# A nanobody against a CAP domain-containing protein

The starting design is a 118-residue nanobody that rests against a CAP domain-containing protein from Xanthovirga aplysinae, mainly through CDR3.

Target: MRNLFLLFIFSTSLFLFSCDNNEVFPEENPTDDNVENEGGSDESSINAEILNLVNLHRSSIGKPPLEANEVLFEEAKKHTEYMISIDDINHDGFDERADRIREAVNGSSVAENVAYGYPTAEDVVNGWLNSPGHRKNIEGDYTLSGISALRNKNGVYFYTHIFLKQ

Starting nanobody: QVQLVESGGGLVQPGGSLRLSCVDSRSIVSISFANWYRQAPGKERELVAALTTSGRTHYADSVKGRFTISRDNAKNTVYLQMRDLKPEDTAVYYCNLALVDPGSPLPWGQGTQVTVSS

This is the structural model for those sequences.
């Protein structure tokens, strides 16, 4: 009777039917920054924007916001770096990562979304929300968040978003 | 094995137009979220345009108003219509797809060369 099973619909189930249609999201304007407050607005800024968009979605369905957590961020960053290093998105090492996080923050359930190739925070959040398994993680009963978006050598973003219930 | 193939590049004078195509050579993959990148000699690859699954578009500032990305679902093809081309648009153009499911990103294709010279 454990959520454990639900969390892992991974992968395998490329069931395919019935999906394409209902995941349309309302449009949002991209951030309009004629002002270039550079450097500091690269990876840390996109991480914050992803969390803001995820929390906006959660608010629209009556869920409390997720709070950013440094332990989850550091684990997300390590995984994003790993995925870049092998040019593959995956959940390798998730069980160990989840165990470390649960112990560090006295948590219970852990979930993870990954992605490649979305150029902005809005794009990746919409990409996850248009995928039922990934949307379930975003909408789940979690309290803490860690997000790391990093570009590879070709300027393409890899993403890891870790969710935890404390 | 799926392979994206870029075409439609060429030599053109400033102010000219070209239309690039990105097609799945095996017609196996539905192109739902596509990006165009470009790489000029000695520079890093940069995003030029993106077309989301829902049909939203966005563009690099340097090409806004001149470039248009679009999709023909019946042909499983994504286009980049380039107008008012400038010498700084000279580059090799590549397409790529976004994904959220585990797996390797599709390899970059050979790209298509666009050369704008007076």
């Amino acid at each position: 009777m454990r959520n454990l099973f639900l969390l892992f619909i991974f992968s395998t189930s490329l069931f395919l039917f019935s999906c394409d249609n209902n995941e349309v999201f309302p449009e949002e304007n991209p951030t309009d920054d004629n002002v270039e407050n550079e450097g500091g607005s690269d990876e840390s800024s996109i991480n914050a924007e992803i969390l803001n968009l995820v929390n906006l979605h959660r608010s629209s369905i009556g869920k409390p916001p997720l709070e950013a957590n440094e332990v989850l961020f550091e684990e997300a960053k390590k995984h994003t770096e790993y995925m870049i290093s092998i040019d593959d998105i995956n959940h390798d090492g998730f069980d160990e990562r989840a165990d470390r996080i649960r112990e560090a923050v006295n948590g219970s359930s852990v979930a993870e979304n990954v992605a490649y190739g979305y150029p902005t925070a809005e794009d990746v959040v919409n990409g996850w929300l248009n995928s039922p398994g990934h949307r379930k993680n975003i909408e789940g009963d979690y309290t803490l968040s860690g997000i790391s978006a990093l570009r590879n050598k070709n300027g393409v973003y890899f993403y890891t978003h870790i969710f935890l219930k404390q | 094995q799926v392979q994206l193939v870029e075409s439609g590049g060429g030599l053109v004078q400033p102010g000219g137009s070209l239309r690039l195509s990105c097609v799945d050579s095996r017609s196996i993959v539905s192109i739902s979220f596509a990006n165009w990148y470009r790489q000029a000699p000695g520079k890093e690859r940069e995003l030029v345009a993106a077309l989301t699954t829902s049909g939203r578009t966005h563009y690099a500032d340097s090409v806004k108003g001149r470039f248009t990305i679009s999709r023909d679902n019946a042909k499983n093809t994504v286009y980049l219509q380039m107008r008012d081309l400038k010498p700084e648009d000279t580059a090799v153009y590549y397409c790529n797809l976004a994904l959220v499911d585990p797996g390797s990103p599709l390899p970059w294709g050979q790209g298509t060369q666009v050369t704008v010279s007076s």

Every structure here is predicted, and every verdict on binding is inferred from those structures, never measured. Numbering runs sequentially along each chain, without an antibody scheme.

The nanobody's CDR3 lies along target Y116 and reaches target I89 and H134. CDR1 and CDR2 face the target stretch from G117 to D123, while framework residues meet target P119, N154 and V156. Each variant is built on, and compared with, the best design so far.

## CDR1 and the CDR3 backbone

Problem: With F33Y, is predicted binding tightened or loosened?

Solution: Loosened, by the look of it. Binder F33 rests on target Y118, P119 and D123, but the tyrosine variant cannot be placed reliably. The added hydroxyl may not fit.

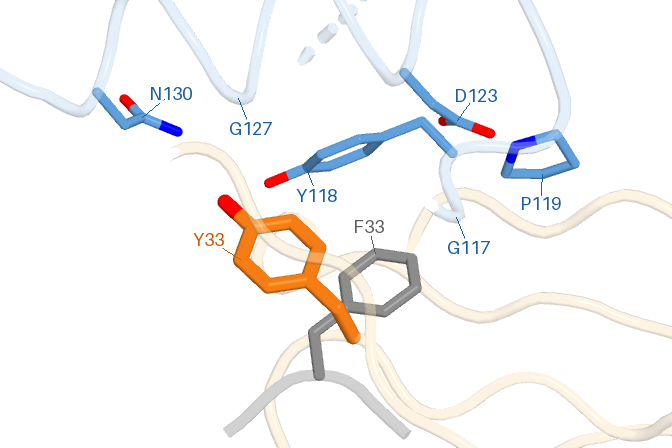
F33Y near target Y118, P119 and D123, with the old side chain gray, the new one orange and target residues blue. Only one of the repeated predictions is pictured each time, with dashes for its possible hydrogen bonds; the text follows the consensus of the predictions, so the two can differ.

Problem: Would you keep the L97G/G103R variant or drop it?

Solution: Drop it; predicted binding suffers badly, and no dependable pose emerges. Binder L97 only grazes target Y116, while G103 makes a backbone hydrogen bond with target I89. Either mutation could reshape CDR3.

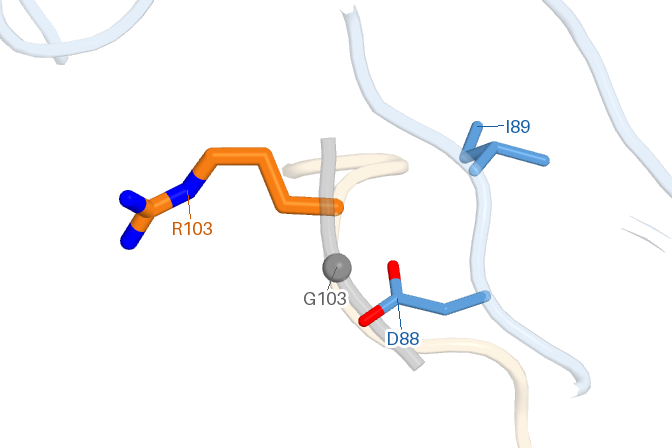
G103R beside target D88 and I89, with the variant laid onto the earlier design's pose.

## CDR2 and the tip of CDR3

Problem: How does H58Y/V100P look for binding?

Solution: Very poor; predicted binding deteriorates sharply, and the docking is uncertain. Binder H58 hydrogen-bonds to target D123, and V100 nestles among target Y118, W128 and H134. Both sites change, so neither takes the blame alone.

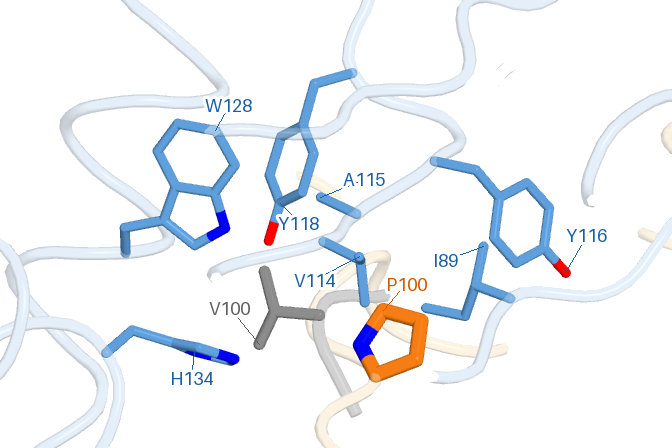
V100P among target Y118, W128 and H134.

Problem: Is R56G/P102H a predicted improvement over the best design so far?

Solution: No, it's a long step backward, with no trustworthy pose. Glycine cannot make binder R56's salt bridge to target E122. Binder P102 only brushes target I89, N90 and H91, though its rigid ring may help shape the loop.

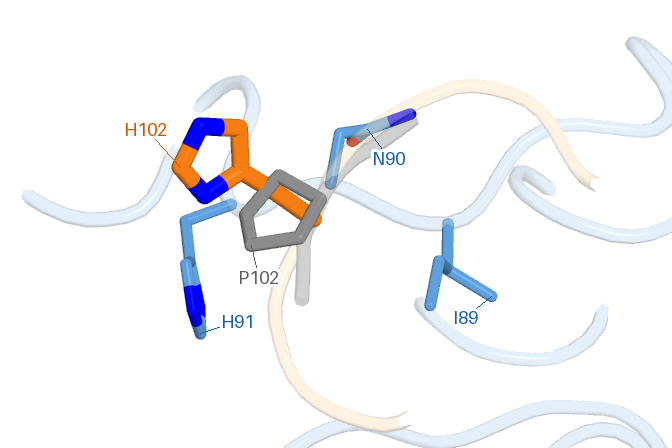
P102H near target I89, N90 and H91.

## CDR1 and the interface rim

Problem: Does the F33M variant hold the target more tightly?

Solution: Seemingly not; its predicted grip stays similar, and F33 remains. Methionine covers the same target residues, Y118, P119 and D123, suggesting that an aromatic ring is unnecessary.

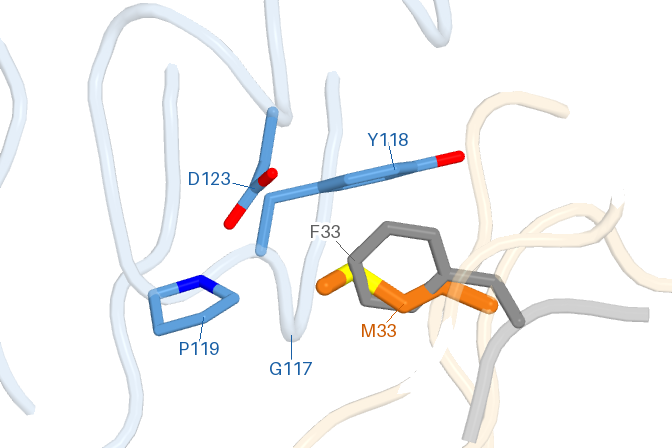
F33M against target Y118, P119 and D123.

Problem: With S54D/D101L, is predicted binding tightened or loosened?

Solution: Tightened, by the look of it, and both mutations carry forward. The contacts do not explain why. Binder position 54 has no lasting target contact before or after, and 101 still only skims target I89 and H134.

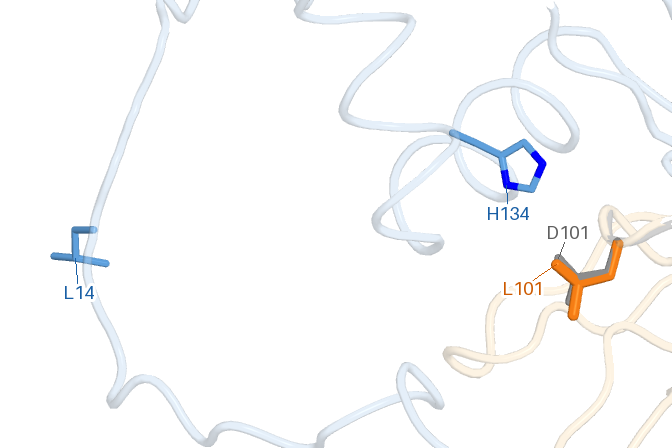
D101L with target L14 and H134.

## Along target Y116

Problem: Would you keep the L99H/V100P variant or drop it?

Solution: Drop it; predicted binding suffers greatly. Binder H99 keeps the backbone bond to target Y116 but loses leucine's packing against target I89 and Y116. Binder P100 preserves valine's contacts, so lost packing at 99 is a plausible cause, although proline could also strain the loop.

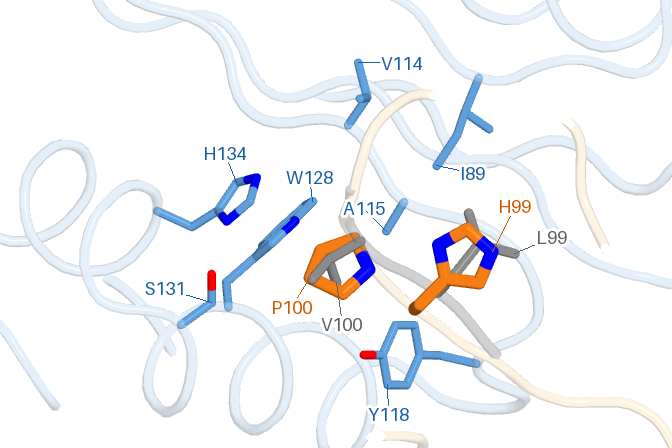
L99H/V100P near target I89, Y118, W128 and H134.

Problem: How does N35D/V100S look for binding?

Solution: Very poor; predicted binding falls steeply, and the pose is unresolved. Binder N35 hydrogen-bonds to the backbone of target G117, and aspartate lacks its donor group. Serine at 100 offers less nonpolar surface to the target's aromatic pocket. Either could matter.

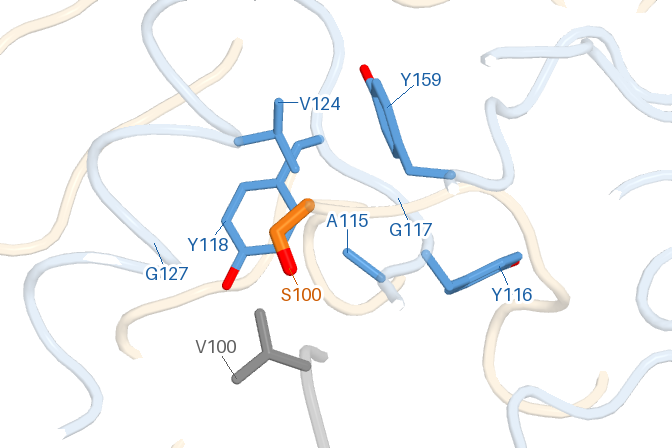
V100S near target Y116, Y118 and G127, with the variant laid onto the earlier design's pose.

Problem: Is L99Q a predicted improvement over the best design so far?

Solution: Yes, a large one, and it carries forward. Glutamine keeps leucine's packing against target I89 and Y116 and its backbone bond to Y116, while binder V100 newly meets target G127. A slender chain with a polar tip may suit this site, but the contacts hardly explain so large a gain.

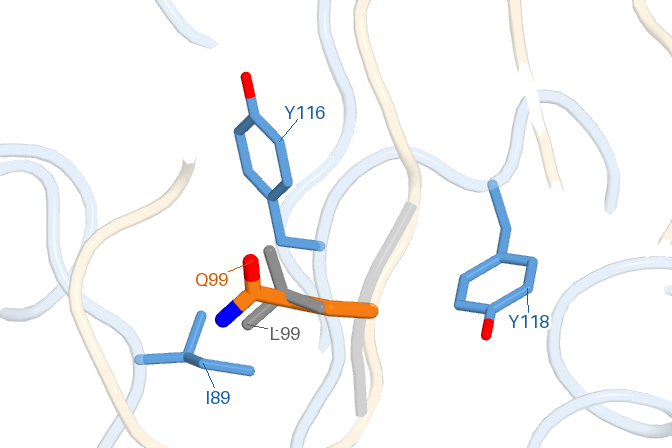
L99Q beside target I89, Y116 and Y118.

## The acidic loop and the central patch

Problem: Does the F33N/S104R variant hold the target more tightly?

Solution: Seemingly yes; predicted binding improves, and both mutations carry forward. Binder R104 trades serine's hydrogen bonds with target D88 for bonds to the backbone of target I86 and D87, a loop whose acidity may welcome arginine. The smaller N33 touches only target Y118. Binder A50 gains target P119, while H58 stops leaning on target D123 and V100 leaves target G127. The credit cannot be divided between the mutations.

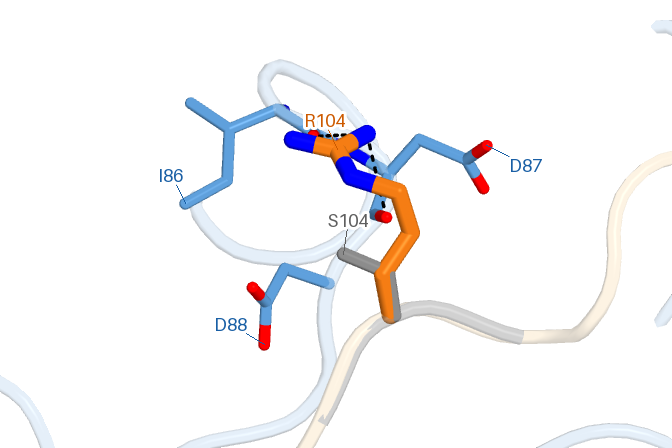
S104R beside target I86, D87 and D88.

Problem: With N35L/Q99Y, is predicted binding tightened or loosened?

Solution: Much loosened, by the look of it, with no reliable placement. Leucine's side chain cannot reproduce binder N35's hydrogen bond to target G117, and tyrosine may fit poorly where Q99 meets target I89 and Y116.

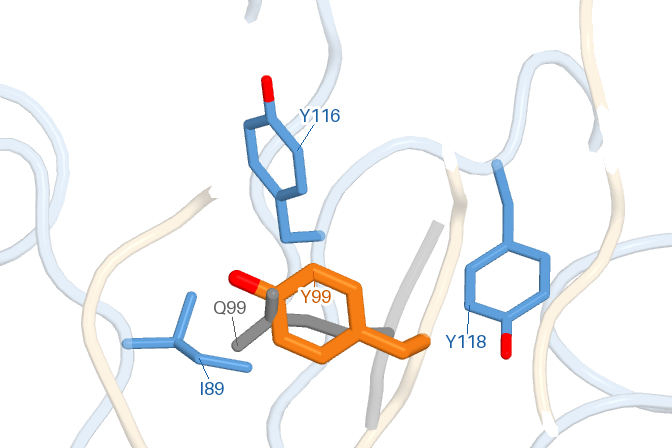
Q99Y near target I89, Y116 and Y118.

## The target's acidic helix and the base of CDR3

Problem: Would you keep the R56V/L97A variant or drop it?

Solution: Drop it; predicted binding suffers heavily. Binder R56 by now lies against target E122 and forms its salt bridge with D123, whereas valine holds neither. A97, like leucine, only grazes target Y116. The nanobody shifts: L101 settles onto target I89, N90 and H91, but Q99 and G103 let go of target I89, and V100 loses its bond to target H134.

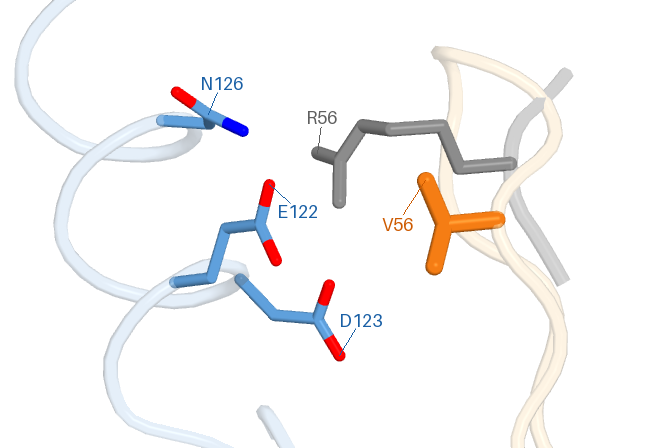
R56V near target E122, D123 and N126.

Problem: How does N96D/G103T look for binding?

Solution: Very poor; predicted binding deteriorates markedly. Binder D96 keeps the hydrogen bond to target Y116 and adds packing there, T103 keeps the backbone bond to target I89, and neighbors gain contacts. None of this explains the loss, though a buried charge or backbone strain might.

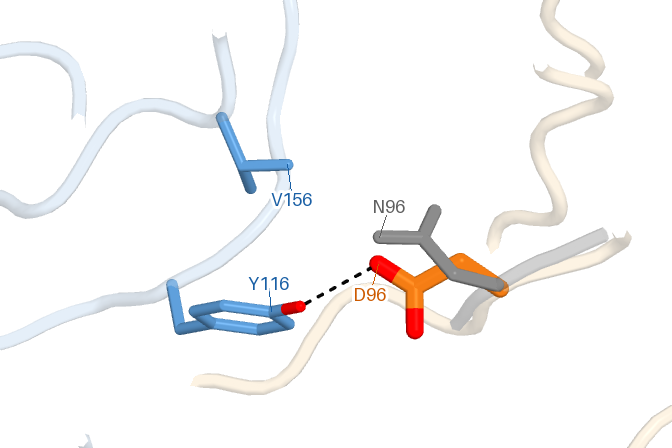
N96D beside target Y116 and V156.

## Around target I89

Problem: Is Q99Y/P102N a predicted improvement over the best design so far?

Solution: No, it's a big step backward. Binder Y99 holds target Y116 but loses target I89, and N102 makes only glancing contacts, as proline does. Binder A50 leaves target P119, while V100 regains target G127. The ring at 99 may fit poorly, or the loop may miss proline's stiffness.

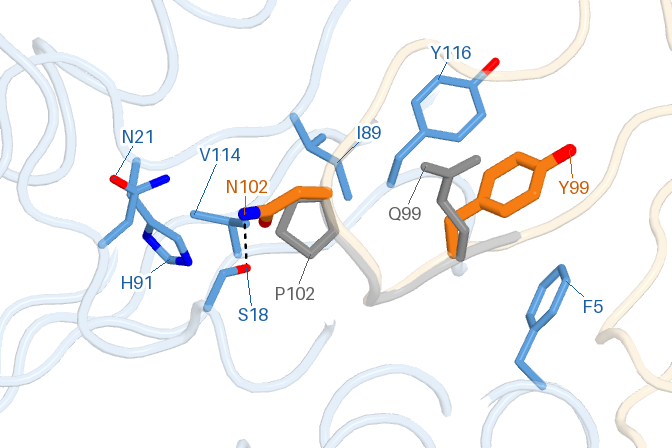
Q99Y/P102N near target I89, H91, V114 and Y116, with the old binder laid onto the new pose.

Problem: Does the Q99N/L101E variant hold the target more tightly?

Solution: Seemingly not; its predicted grip loosens. Binder N99 keeps the backbone bond to target Y116 but appears too short to lie against target I89 and Y116. E101 makes only light contacts while restoring a negative charge there. Binder V100 again reaches target G127, so that contact alone does not ensure a gain.

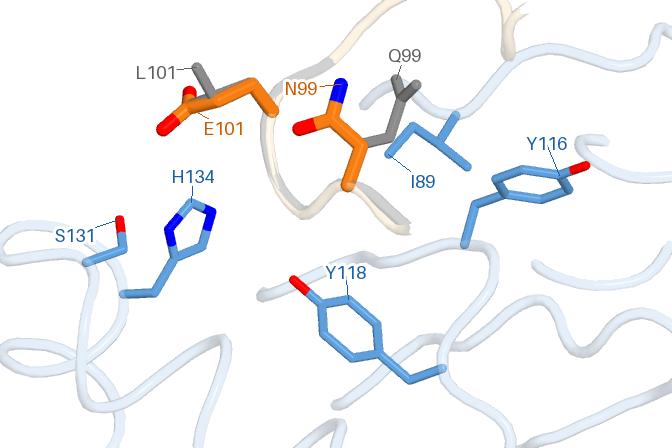
Q99N/L101E near target I89, Y116, S131 and H134.

## The flanks of CDR3

Problem: With N96R, is predicted binding tightened or loosened?

Solution: Greatly loosened, by the look of it. Arginine keeps binder N96's hydrogen bond to target Y116 and adds packing, so the contacts give no reason. Taken with the aspartate variant, this suggests the site dislikes either charge.

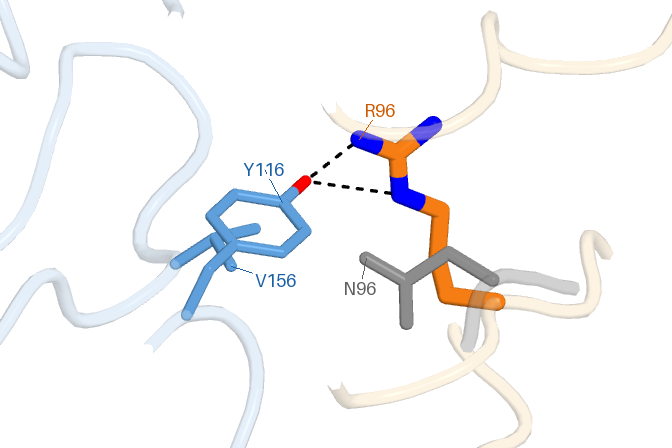
N96R beside target Y116 and V156.

Problem: Would you keep the R104G variant or drop it?

Solution: Drop it; predicted binding suffers severely. Glycine loses the bonds to target I86 and D87 and merely brushes D88. The pose slides: binder Q99 and G103 lose target I89, and P105 loses target Y116, despite new contacts from P102 and L106. Arginine probably anchors this side of CDR3.

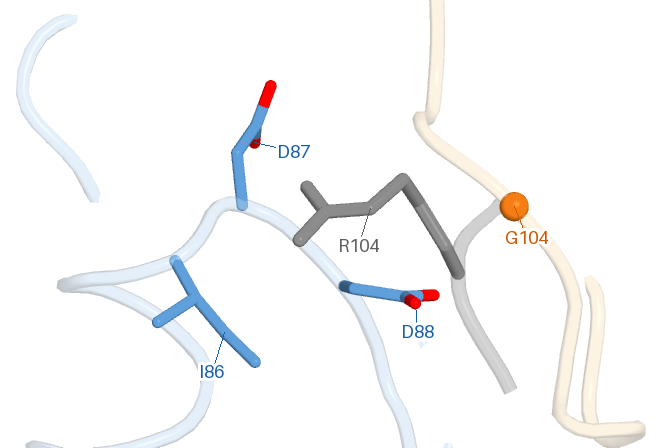
R104G near target I86, D87 and D88.

Problem: How does L97P/G103I look for binding?

Solution: Very poor; predicted binding drops sharply, and no pose can be trusted. Proline at binder 97 may distort CDR3 near target Y116, and branched isoleucine may disturb the backbone shape that lets G103 bond with target I89.

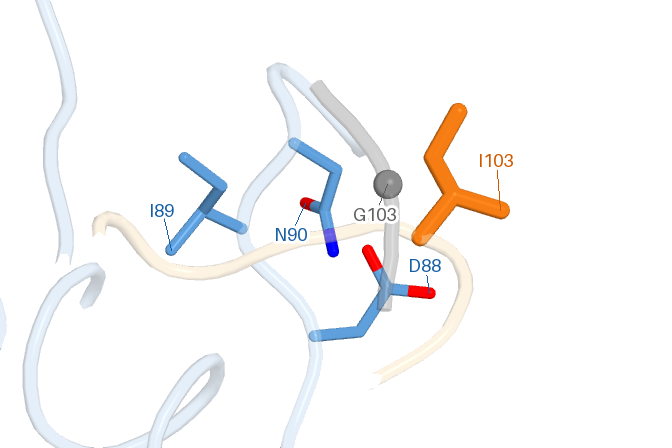
G103I near target D88, I89 and N90, with the variant laid onto the earlier design's pose.

## What this target wants

The best design overall carries F33N/S54D/L99Q/D101L/S104R. Its interface is modelled with confidence, and its predicted binding is far better than that of the starting design.

Final nanobody: QVQLVESGGGLVQPGGSLRLSCVDSRSIVSISNANWYRQAPGKERELVAALTTDGRTHYADSVKGRFTISRDNAKNTVYLQMRDLKPEDTAVYYCNLAQVLPGRPLPWGQGTQVTVSS

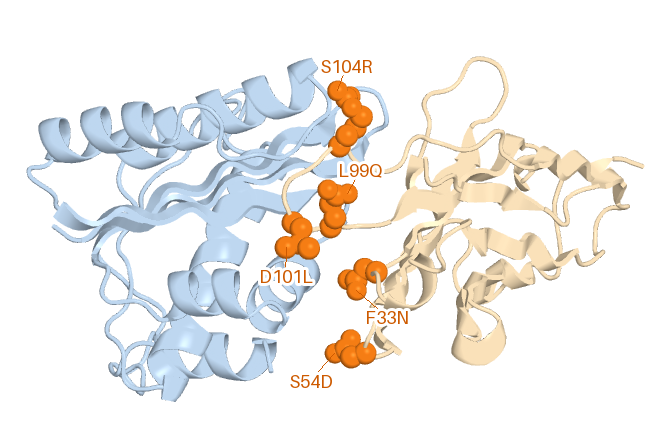
The whole final complex, with the target pale blue, the binder pale orange and side chains that differ from the start as orange spheres.

The predictions favor a CDR3 whose backbone bonds to target Y116, H134 and I89 through binder positions 99, 100 and 103. They favor glutamine at 99, spanning target I89 and Y116, neutral asparagine at 96, and arginine at 104 to reach the target's acidic loop.

With less certainty, because these positions change only in pairs, they favor valine at 100 in the aromatic pocket, glycine at 103, proline at 102, leucine at 97, asparagine at 35 for target G117, and arginine at 56 facing target E122 and D123. Binder 33 accepts phenylalanine, methionine or, alongside R104, asparagine. Framework Y37, R45, L47 and W108 complete the interface and are never varied.

The predictions argue against tyrosine at 33, a charge at 96 and glycine at 104. Variants with rings or a shorter side chain at 99, or any side chain at 103, also fare worse, always in company with another mutation.